# A helical minibinder against a bacterial MIP18 family-like protein

The starting design is a 72-residue minibinder, and its target is a bacterial MIP18 family-like domain-containing protein. Nothing here has been made or tested; structures and binding effects alike are predictions.

Target sequence: MTDTAAKGPERSGGPSPEEVRKALRQVRDPEINLNIIDLGLVYDIEVNEGNVDIKMTLTSPGCPAGPEILSEAEQVVRGLEGVKQVNIDLVWEPYWTPERIDPKIRAFMGF

Starting design: SNAEIRRVLEVAEENFEFYDKVADRRARILRAENGEGSPETERRIEELRARFRGYGEVRREVMLAPARARAQ

In silico complex, binder last:
């Protein structure tokens, strides 16, 4: 038995999905001025041995901020301890609707 | 199918309504910061509204193309 393996990779599972979700709250849609979690843009987060798979969308493919949002999402997640790979799957199904916005935020905005 | 096309149009309408409300909120902020009636402020608001309308239009077009193909 070697002690060297036990010390370095104790975080071999990577971050929790909730830690990933918390990091993604740093990422905002600059046209709407809300973070992508509150907007309901993140559909799924899976973490397996430091491999993070995110399924998410945008409010419109016509928004020129899309590439920057996706890049920032990757960057904040890659910065978490134990992350080895980040894959963001941009999807258009199921369709995003304003009902996906956090209920408190929707109420504040008058939706 | 025709039902799918109708669903797409419904979702698109919800998206347009959302963008209208975001634009309204931003317009109120711009007027408060820069003064109502300023020609520059009103021009910026027109550009903002046109931009958000465009986002909704592109989304509708992108959603309709596959729905129409599947209805053939």
């Amino acid at each position: 038995m070697t002690d060297t393996a036990a010390k370095g990779p104790e975080r071999s599972g990577g971050p929790s999905p909730e830690e990933v979700r918390k990091a993604l709250r740093q990422v905002r849609d600059p046209e709407i001025n809300l973070n992508i979690i509150d907007l309901g843009l993140v559909y799924d987060i899976e973490v397996n041995e430091g491999n993070v798979d995110i399924k998410m969308t945008l409010t419109s493919p016509g928004c020129p901020a899309g590439p920057e949002i996706l890049s920032e999402a990757e960057q904040v997640v890659r910065g978490l301890e134990g992350v080895k790979q980040v894959n963001i799957d941009l999807v258009w199904e199921p369709y995003w609707t304003p009902e996906r916005i956090d209920p408190k935020i929707r109420a504040f905005m008058g939706f | 199918s025709n039902a799918e096309i109708r669903r797409v149009l419904e979702v698109a309408e919800e998206n347009f309504e959302f963008y209208d409300k975001v634009a309204d909120r931003r317009a109120r902020i711009l007027r408060a910061e820069n003064g109502e009636g300023s020609p520059e402020t009103e021009r910026r608001i027109e550009e903002l509204r046109a931009r958000f309308r465009g986002y909704g239009e592109v989304r509708r077009e992108v959603m309709l193309a596959p729905a129409r193909a599947r209805a053939q």

The binder lays two helices across a surface made mostly of loops. On helix 1, Val8 and Val11 rest against target Tyr95, while Phe18 sits in a hydrophobic patch around target Trp96. On helix 2, Tyr55, Val58, Arg59 and Val62 follow the target loop from Thr59 to Pro64. Binder Arg26 and Arg51 form salt bridges with target Glu31.

## 1. Y19F/R59Q

Binder Tyr19 hydrogen-bonds to target Thr59 and touches Ser60. Binder Arg59 bonds to the target backbone at Thr59 and Trp96 and lies against Ser60 and Pro61. Prediction: Y19F/R59Q leaves binding about as it is.

Phe19 packs against target Thr59, and Gln59 keeps only the Trp96 bond. The lost hydrogen bonds seem dispensable here, unless the mutations offset each other. The start remains the working design.

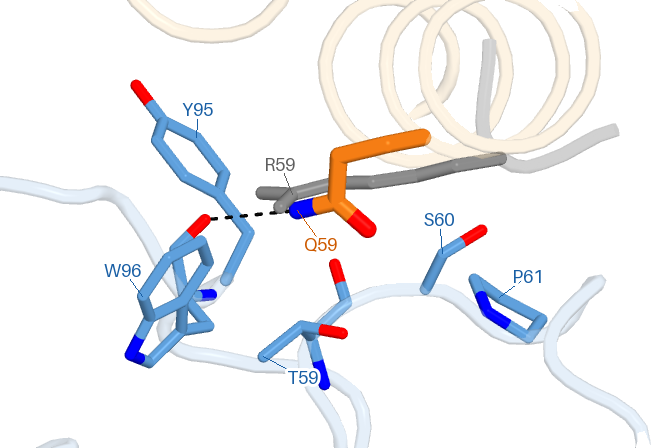
R59Q beside target Thr59, Ser60, Pro61 and Trp96, with the old side chain gray, the new one orange and target residues blue. The close-ups each come from a single predicted structure, whose polar contacts are dashed; the text counts only contacts that most of the models share.

## 2. M63W

Met63, on binder helix 2, leans on target Tyr95. M63W likely disfavors complex formation and is dropped.

Tryptophan reaches the same tyrosine and adds no partner, while binder Asn15 and Tyr55 lose hydrogen bonds to target Thr59 and Glu31, respectively. The rigid ring may displace its surroundings where flexible methionine adapts.

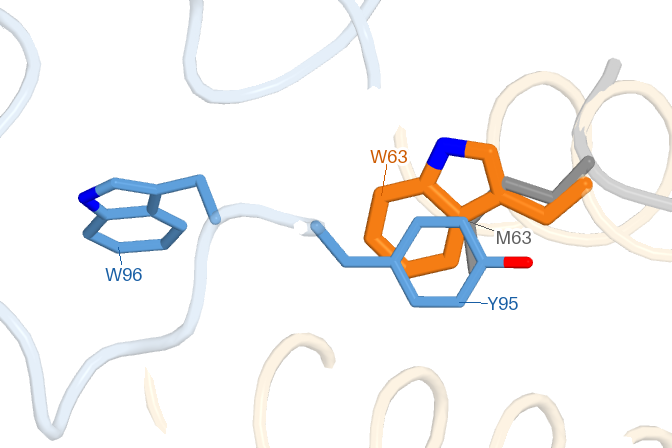
M63W beside target Tyr95 and Trp96.

## 3. R59F/P66R

Binder Arg59 bonds to the target backbone, while Pro66, further along helix 2, has no lasting contact. The R59F/P66R variant's predicted grip is tighter than before, and it becomes the working design.

Phe59 trades those bonds for packing against target Ser60, Pro61 and Tyr95. Arg66 lies against target Trp92 and forms a salt bridge with Glu93. Aromatic packing, charge pairing and removal of a helix-straining proline could all help, but their shares cannot be separated.

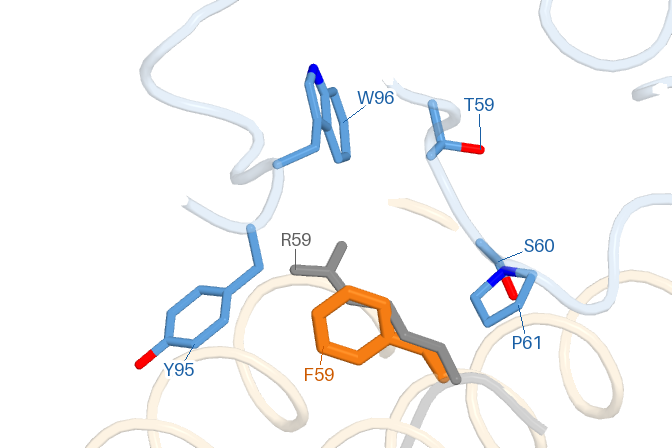
R59F among target Thr59, Ser60, Pro61, Tyr95 and Trp96.

## 4. V58A/F59Q

Binder Val58 covers target Pro61 and Gly62, and the neighboring Phe59 spans target Ser60, Pro61 and Tyr95. What V58A/F59Q produces is much weaker predicted binding.

Ala58 only grazes the loop. Gln59 bonds to the backbone of target Trp96 but gives up the ring's packing. Loss of nonpolar cover around Pro61 is a plausible cause, and either mutation could contribute.

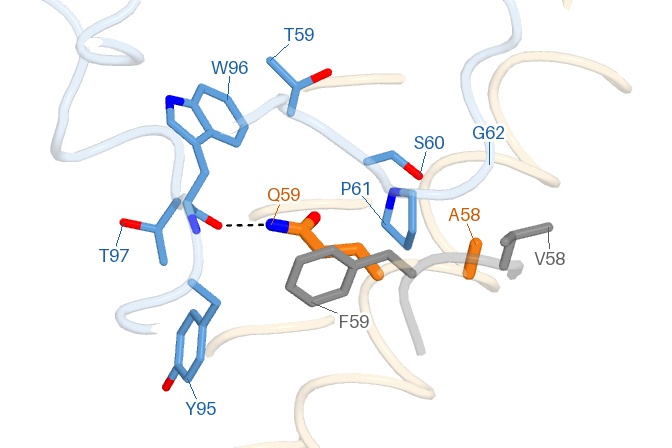
V58A/F59Q near target Ser60, Pro61, Gly62, Tyr95 and Trp96.

## 5. N15D

In the working design, Asn15 on helix 1 rests against target Trp96. Carrying N15D, the modelled complex appears about as stable as before, so asparagine stays.

Aspartate is similar in size and keeps the same contact. Its negative charge finds no partner and apparently costs little.

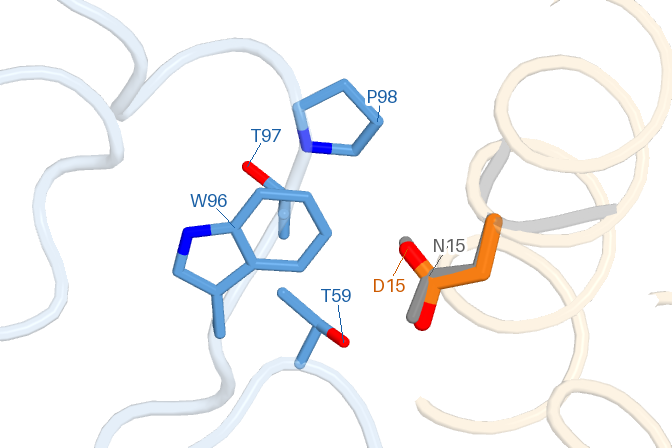
N15D beside target Thr59, Trp96, Thr97 and Pro98.

## 6. R26P

Arg26, on binder helix 1, hydrogen-bonds to the backbone of target Glu31. Prediction: R26P weakens binding to the target.

Proline makes no lasting contact, and nearby binder Val22 and Arg25 let go of target Phe111 and Met109, respectively. Lacking a backbone amide hydrogen, proline probably distorts the helix in addition to removing arginine's bond.

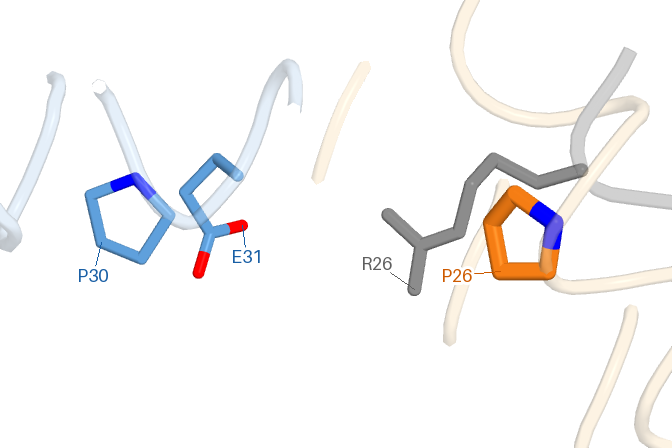
R26P beside target Pro30 and Glu31.

## 7. V8F

Val8, early in binder helix 1, touches target Tyr95. V8F is predicted to disfavor complex formation strongly.

Phenylalanine still touches Tyr95 and no contact disappears, so the contacts do not explain the drop. The ring may simply be too bulky for this spot.

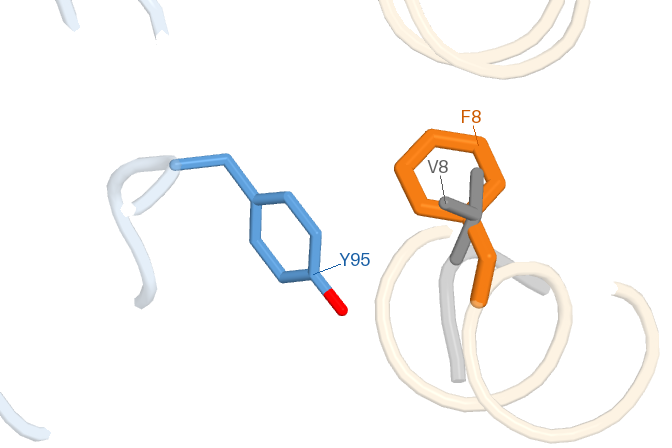
V8F beside target Tyr95.

## 8. N15H

Binder Asn15 touches target Trp96 but makes no hydrogen bond across the interface in the working design. The N15H variant's computed grip is tighter than before, and the mutation joins R59F/P66R in the working design.

His15 keeps the packing and bonds to the target backbone at Thr59 and Trp96. Binder Tyr19 gives up its own bond to that Thr59 backbone, and Phe59 leaves target Ser60. The imidazole ring seems to have the reach and geometry to bridge the two loops, which asparagine and aspartate do not.

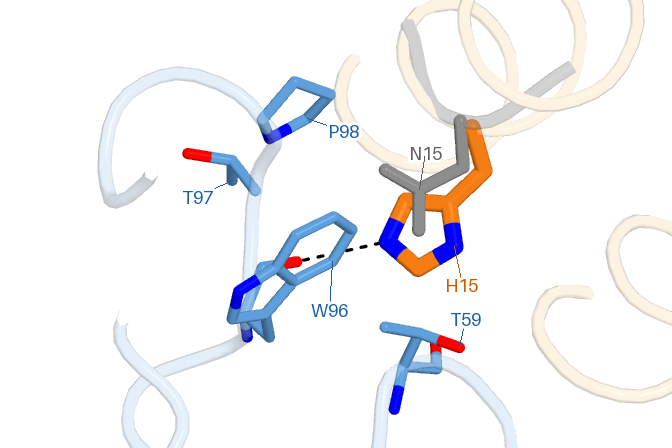
N15H beside target Thr59, Trp96, Thr97 and Pro98.

## 9. F18W

Binder Phe18 nestles among target Ile32, Trp96, Pro98, Ile101 and Phe111. What F18W produces is essentially unaltered predicted binding, so phenylalanine stays.

Tryptophan keeps those partners and also reaches target Leu39 and Thr59, while binder Phe59 shifts from target Tyr95 to Ser60. The patch seems to accept a larger aromatic, although extra contacts bring no net gain.

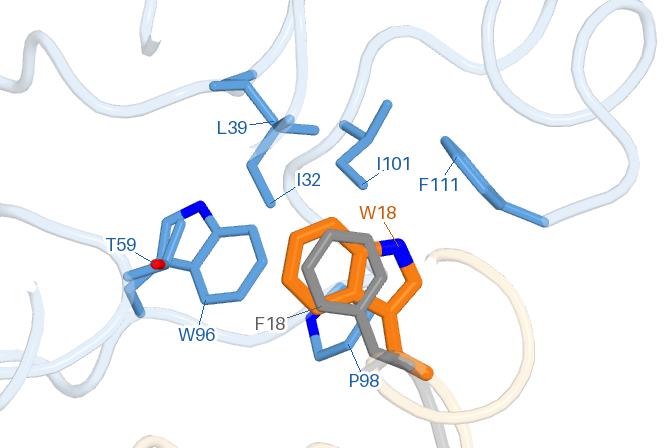
F18W among target Ile32, Leu39, Trp96, Pro98, Ile101 and Phe111.

## 10. Y55R

Tyr55, on binder helix 2, hydrogen-bonds to target Glu31 and lies across Glu31, Gly62, Cys63 and Pro64; its backbone bonds to Ser60. Carrying Y55R, the modelled complex appears far less stable than that of the working design.

Arginine gains salt bridges with target Asp29 and Glu31 and a bond to Thr59, but loses the packing against Glu31 and Gly62. Binder Arg66 also leaves target Trp92. The new ion pairs probably cannot repay the loss of the flat ring and the cost of stripping water from charged groups.

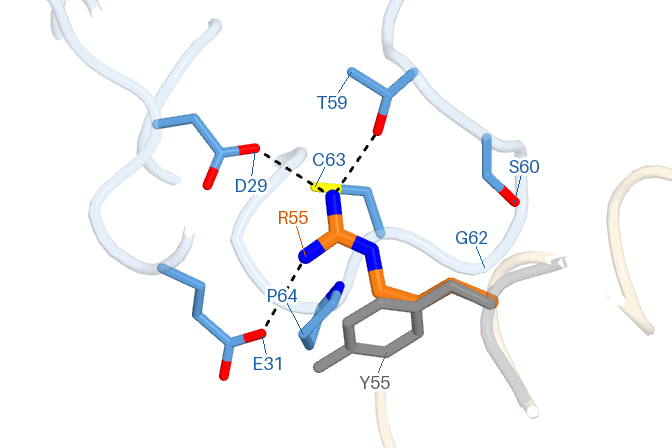
Y55R among target Asp29, Glu31, Thr59, Gly62, Cys63 and Pro64.

## 11. F59L/R66V

Binder Phe59 rests on target Pro61 and Tyr95, and binder Arg66 engages target Trp92 and Glu93. Prediction: F59L/R66V greatly weakens binding.

The binder settles in a different orientation, with Leu59 against target Trp96 and Val66 against target Asn33 and Leu34. This suggests that the ring, the salt bridge or both help hold helix 2 in place.

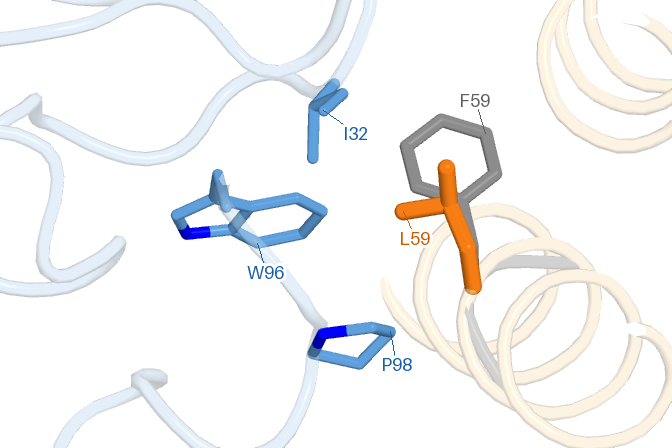
F59L near target Ile32, Trp96 and Pro98, with the previous binder superimposed on the new pose.

## 12. V11M

Val11, on binder helix 1, sits against target Tyr95 and Thr97. V11M likely disfavors complex formation.

Methionine keeps both partners, but binder Arg7 loses its own contact with target Tyr95. Compact valine may fit this space better than a long chain that must give up flexibility to bind.

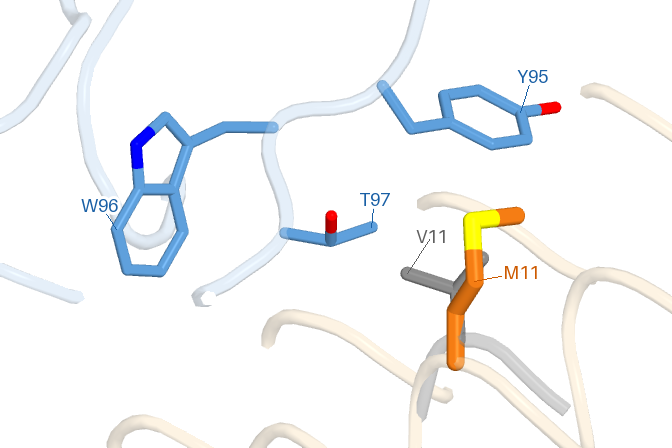
V11M beside target Tyr95, Trp96 and Thr97.

## 13. V8F/F18Y

Binder Val8 touches target Tyr95, and binder Phe18 fills the hydrophobic patch. The V8F/F18Y variant's predicted grip is far looser than before.

Both new rings keep the old partners, but binder Arg7 and Val11 lose target Tyr95 and Thr97, respectively, and His15 loses its bond to target Thr59. Helix 1 may sit less snugly. V8F is already costly alone in mutant 7, so this pair says little about F18Y.

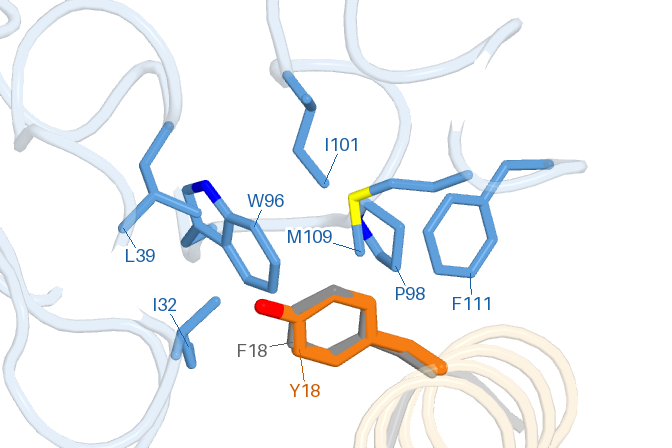
F18Y among target Ile32, Trp96, Pro98, Ile101 and Phe111.

## 14. E14V/Y19R

Binder Glu14 lies near the like-charged target Glu99, and binder Tyr19 bonds to target Thr59. What E14V/Y19R produces is weaker predicted binding.

Val14 touches target Pro98 and Arg19 bonds to the backbone of target Thr59, but binder Val22 loses target Ile32 and Phe111. Any relief from charge repulsion seems outweighed, perhaps by that lost packing. Neither mutation can be singled out.

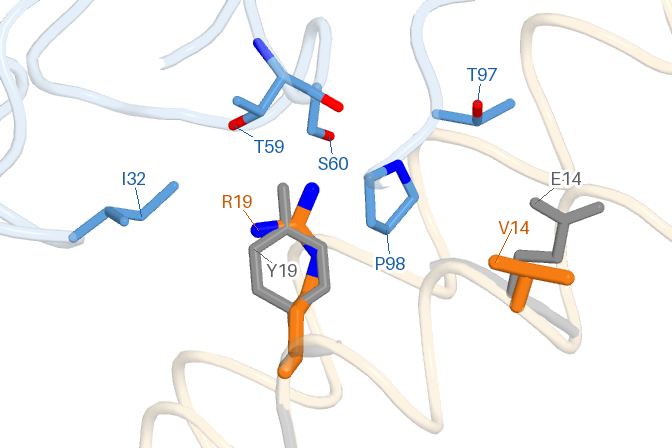
E14V/Y19R near target Ile32, Thr59, Ser60, Thr97 and Pro98.

## 15. Y19V/R51V

Binder Tyr19 bonds to target Thr59, and Arg51 on helix 2 pairs with target Glu31. Carrying Y19V/R51V, the modelled complex appears far less stable than that of the working design.

The binder cannot be placed reliably, so its new contacts are unknown. Losing a ring and a salt bridge together may be too much, and valine is also a relatively poor helix former.

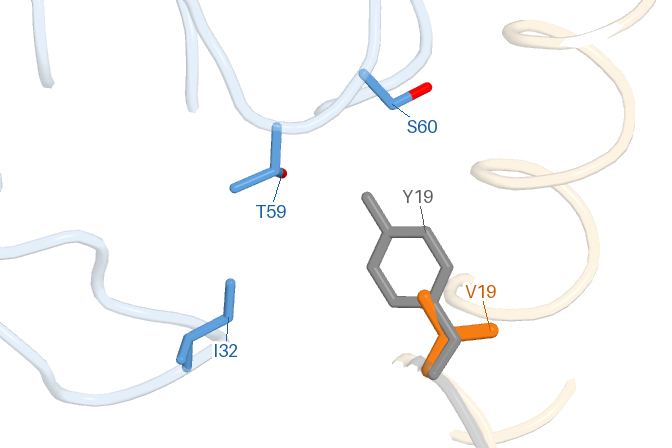
Y19V with target Ile32, Thr59 and Ser60.

## 16. E14S/H15F

Binder Glu14 sits near target Glu99, while His15 bridges the target backbone at Thr59 and Trp96. Prediction: E14S/H15F weakens binding sharply.

Ser14 touches target Pro98. Phe15 lies against target Thr59 and Trp96, but its ring cannot hydrogen-bond to them. Losing histidine's bonds is a plausible cause, although serine may contribute, since this mutant and mutant 14 both replace Glu14 and both fare worse.

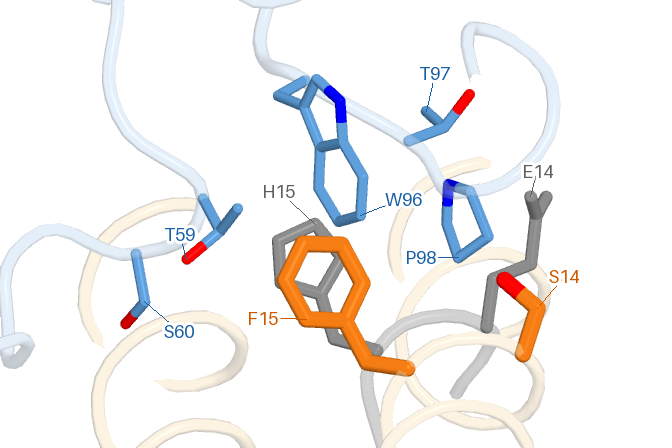
E14S/H15F beside target Thr59, Trp96, Thr97 and Pro98.

## 17. F59V

Binder Phe59 spans target Pro61 and Tyr95. F59V likely disfavors complex formation.

Valine reaches only target Ser60. Binder Arg7 and Val11 lose target Tyr95, and binder Met63 loses target Pro61. Because Arg66 is still present, the comparison suggests that the ring matters in its own right, perhaps by organizing the packing of both helices.

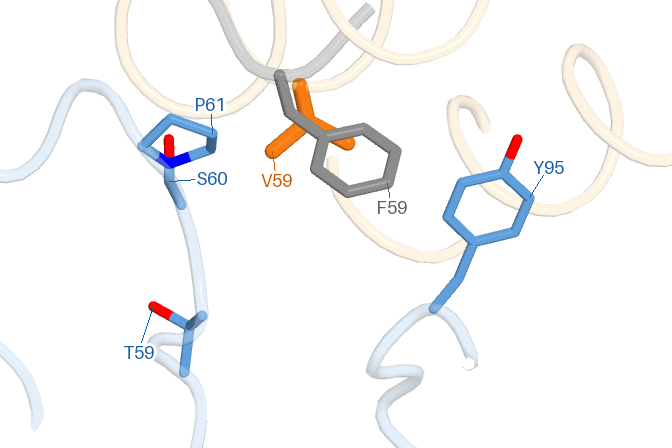
F59V beside target Thr59, Ser60, Pro61 and Tyr95.

## 18. F18Y

Binder Phe18 is surrounded by target Ile32, Trp96, Pro98, Ile101 and Phe111. The F18Y variant's predicted grip is far looser than before.

Tyrosine keeps all these partners, though binder Val22 loses target Phe111 and Arg25 moves from target Met109 to Phe108. Since the larger tryptophan is tolerated, size alone is an unlikely cause. More probably, the hydroxyl at the ring's tip is buried without a hydrogen-bond partner.

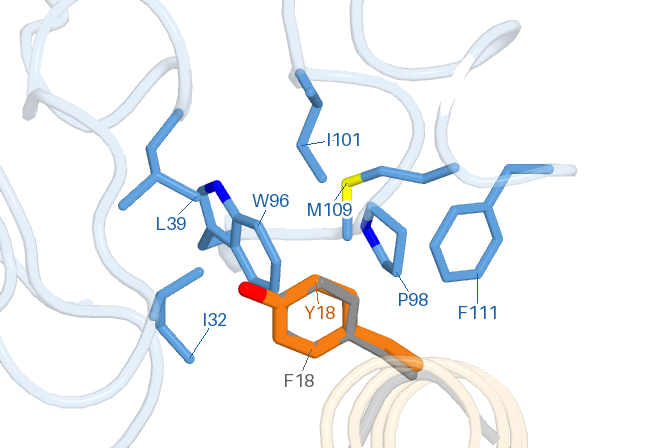
F18Y among target Ile32, Leu39, Trp96, Ile101, Met109 and Phe111.

## The final design

The best design is mutant 8, which carries N15H/R59F/P66R. It is predicted to bind far better than the start, and its interface is modelled with confidence.

Final sequence: SNAEIRRVLEVAEEHFEFYDKVADRRARILRAENGEGSPETERRIEELRARFRGYGEVFREVMLARARARAQ

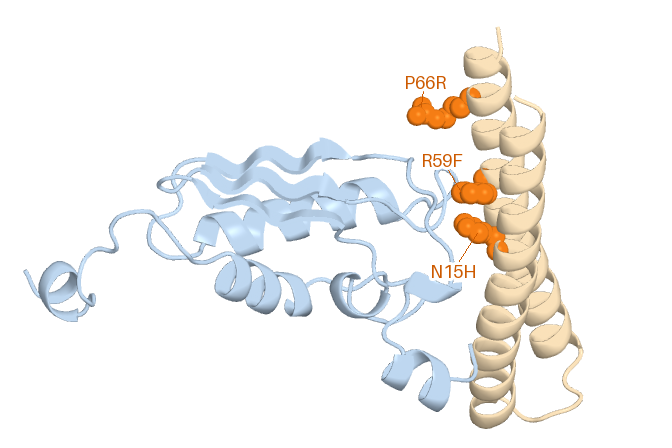
The final complex, with the target pale blue, the binder pale orange and the side chains of N15H/R59F/P66R as orange spheres.

## What this target wants from a binder

The predictions favor aromatic side chains at three binder positions. Position 18 takes phenylalanine or tryptophan in the hydrophobic patch around target Ile32 and Trp96. Tyr55 covers the target's Gly62 to Pro64 stretch and bonds to Glu31. Phe59 spans target Pro61 and Tyr95, with binder Val58 alongside.

Around these rings, they favor well-placed polar groups. Binder His15 bridges the target backbone at Thr59 and Trp96, Arg26 and Arg51 engage target Glu31, and Arg66 pairs with target Glu93. Support for binder Arg51, Val58 and Arg66, and for an aromatic at position 19, comes only from paired mutations.

On the binder, the predictions disfavor extra bulk at positions 8, 11 and 63 around target Tyr95, tyrosine at 18, proline at 26, arginine at 55 and valine at 59. They favor a side chain whose shape and polarity match its site over one that merely adds contacts.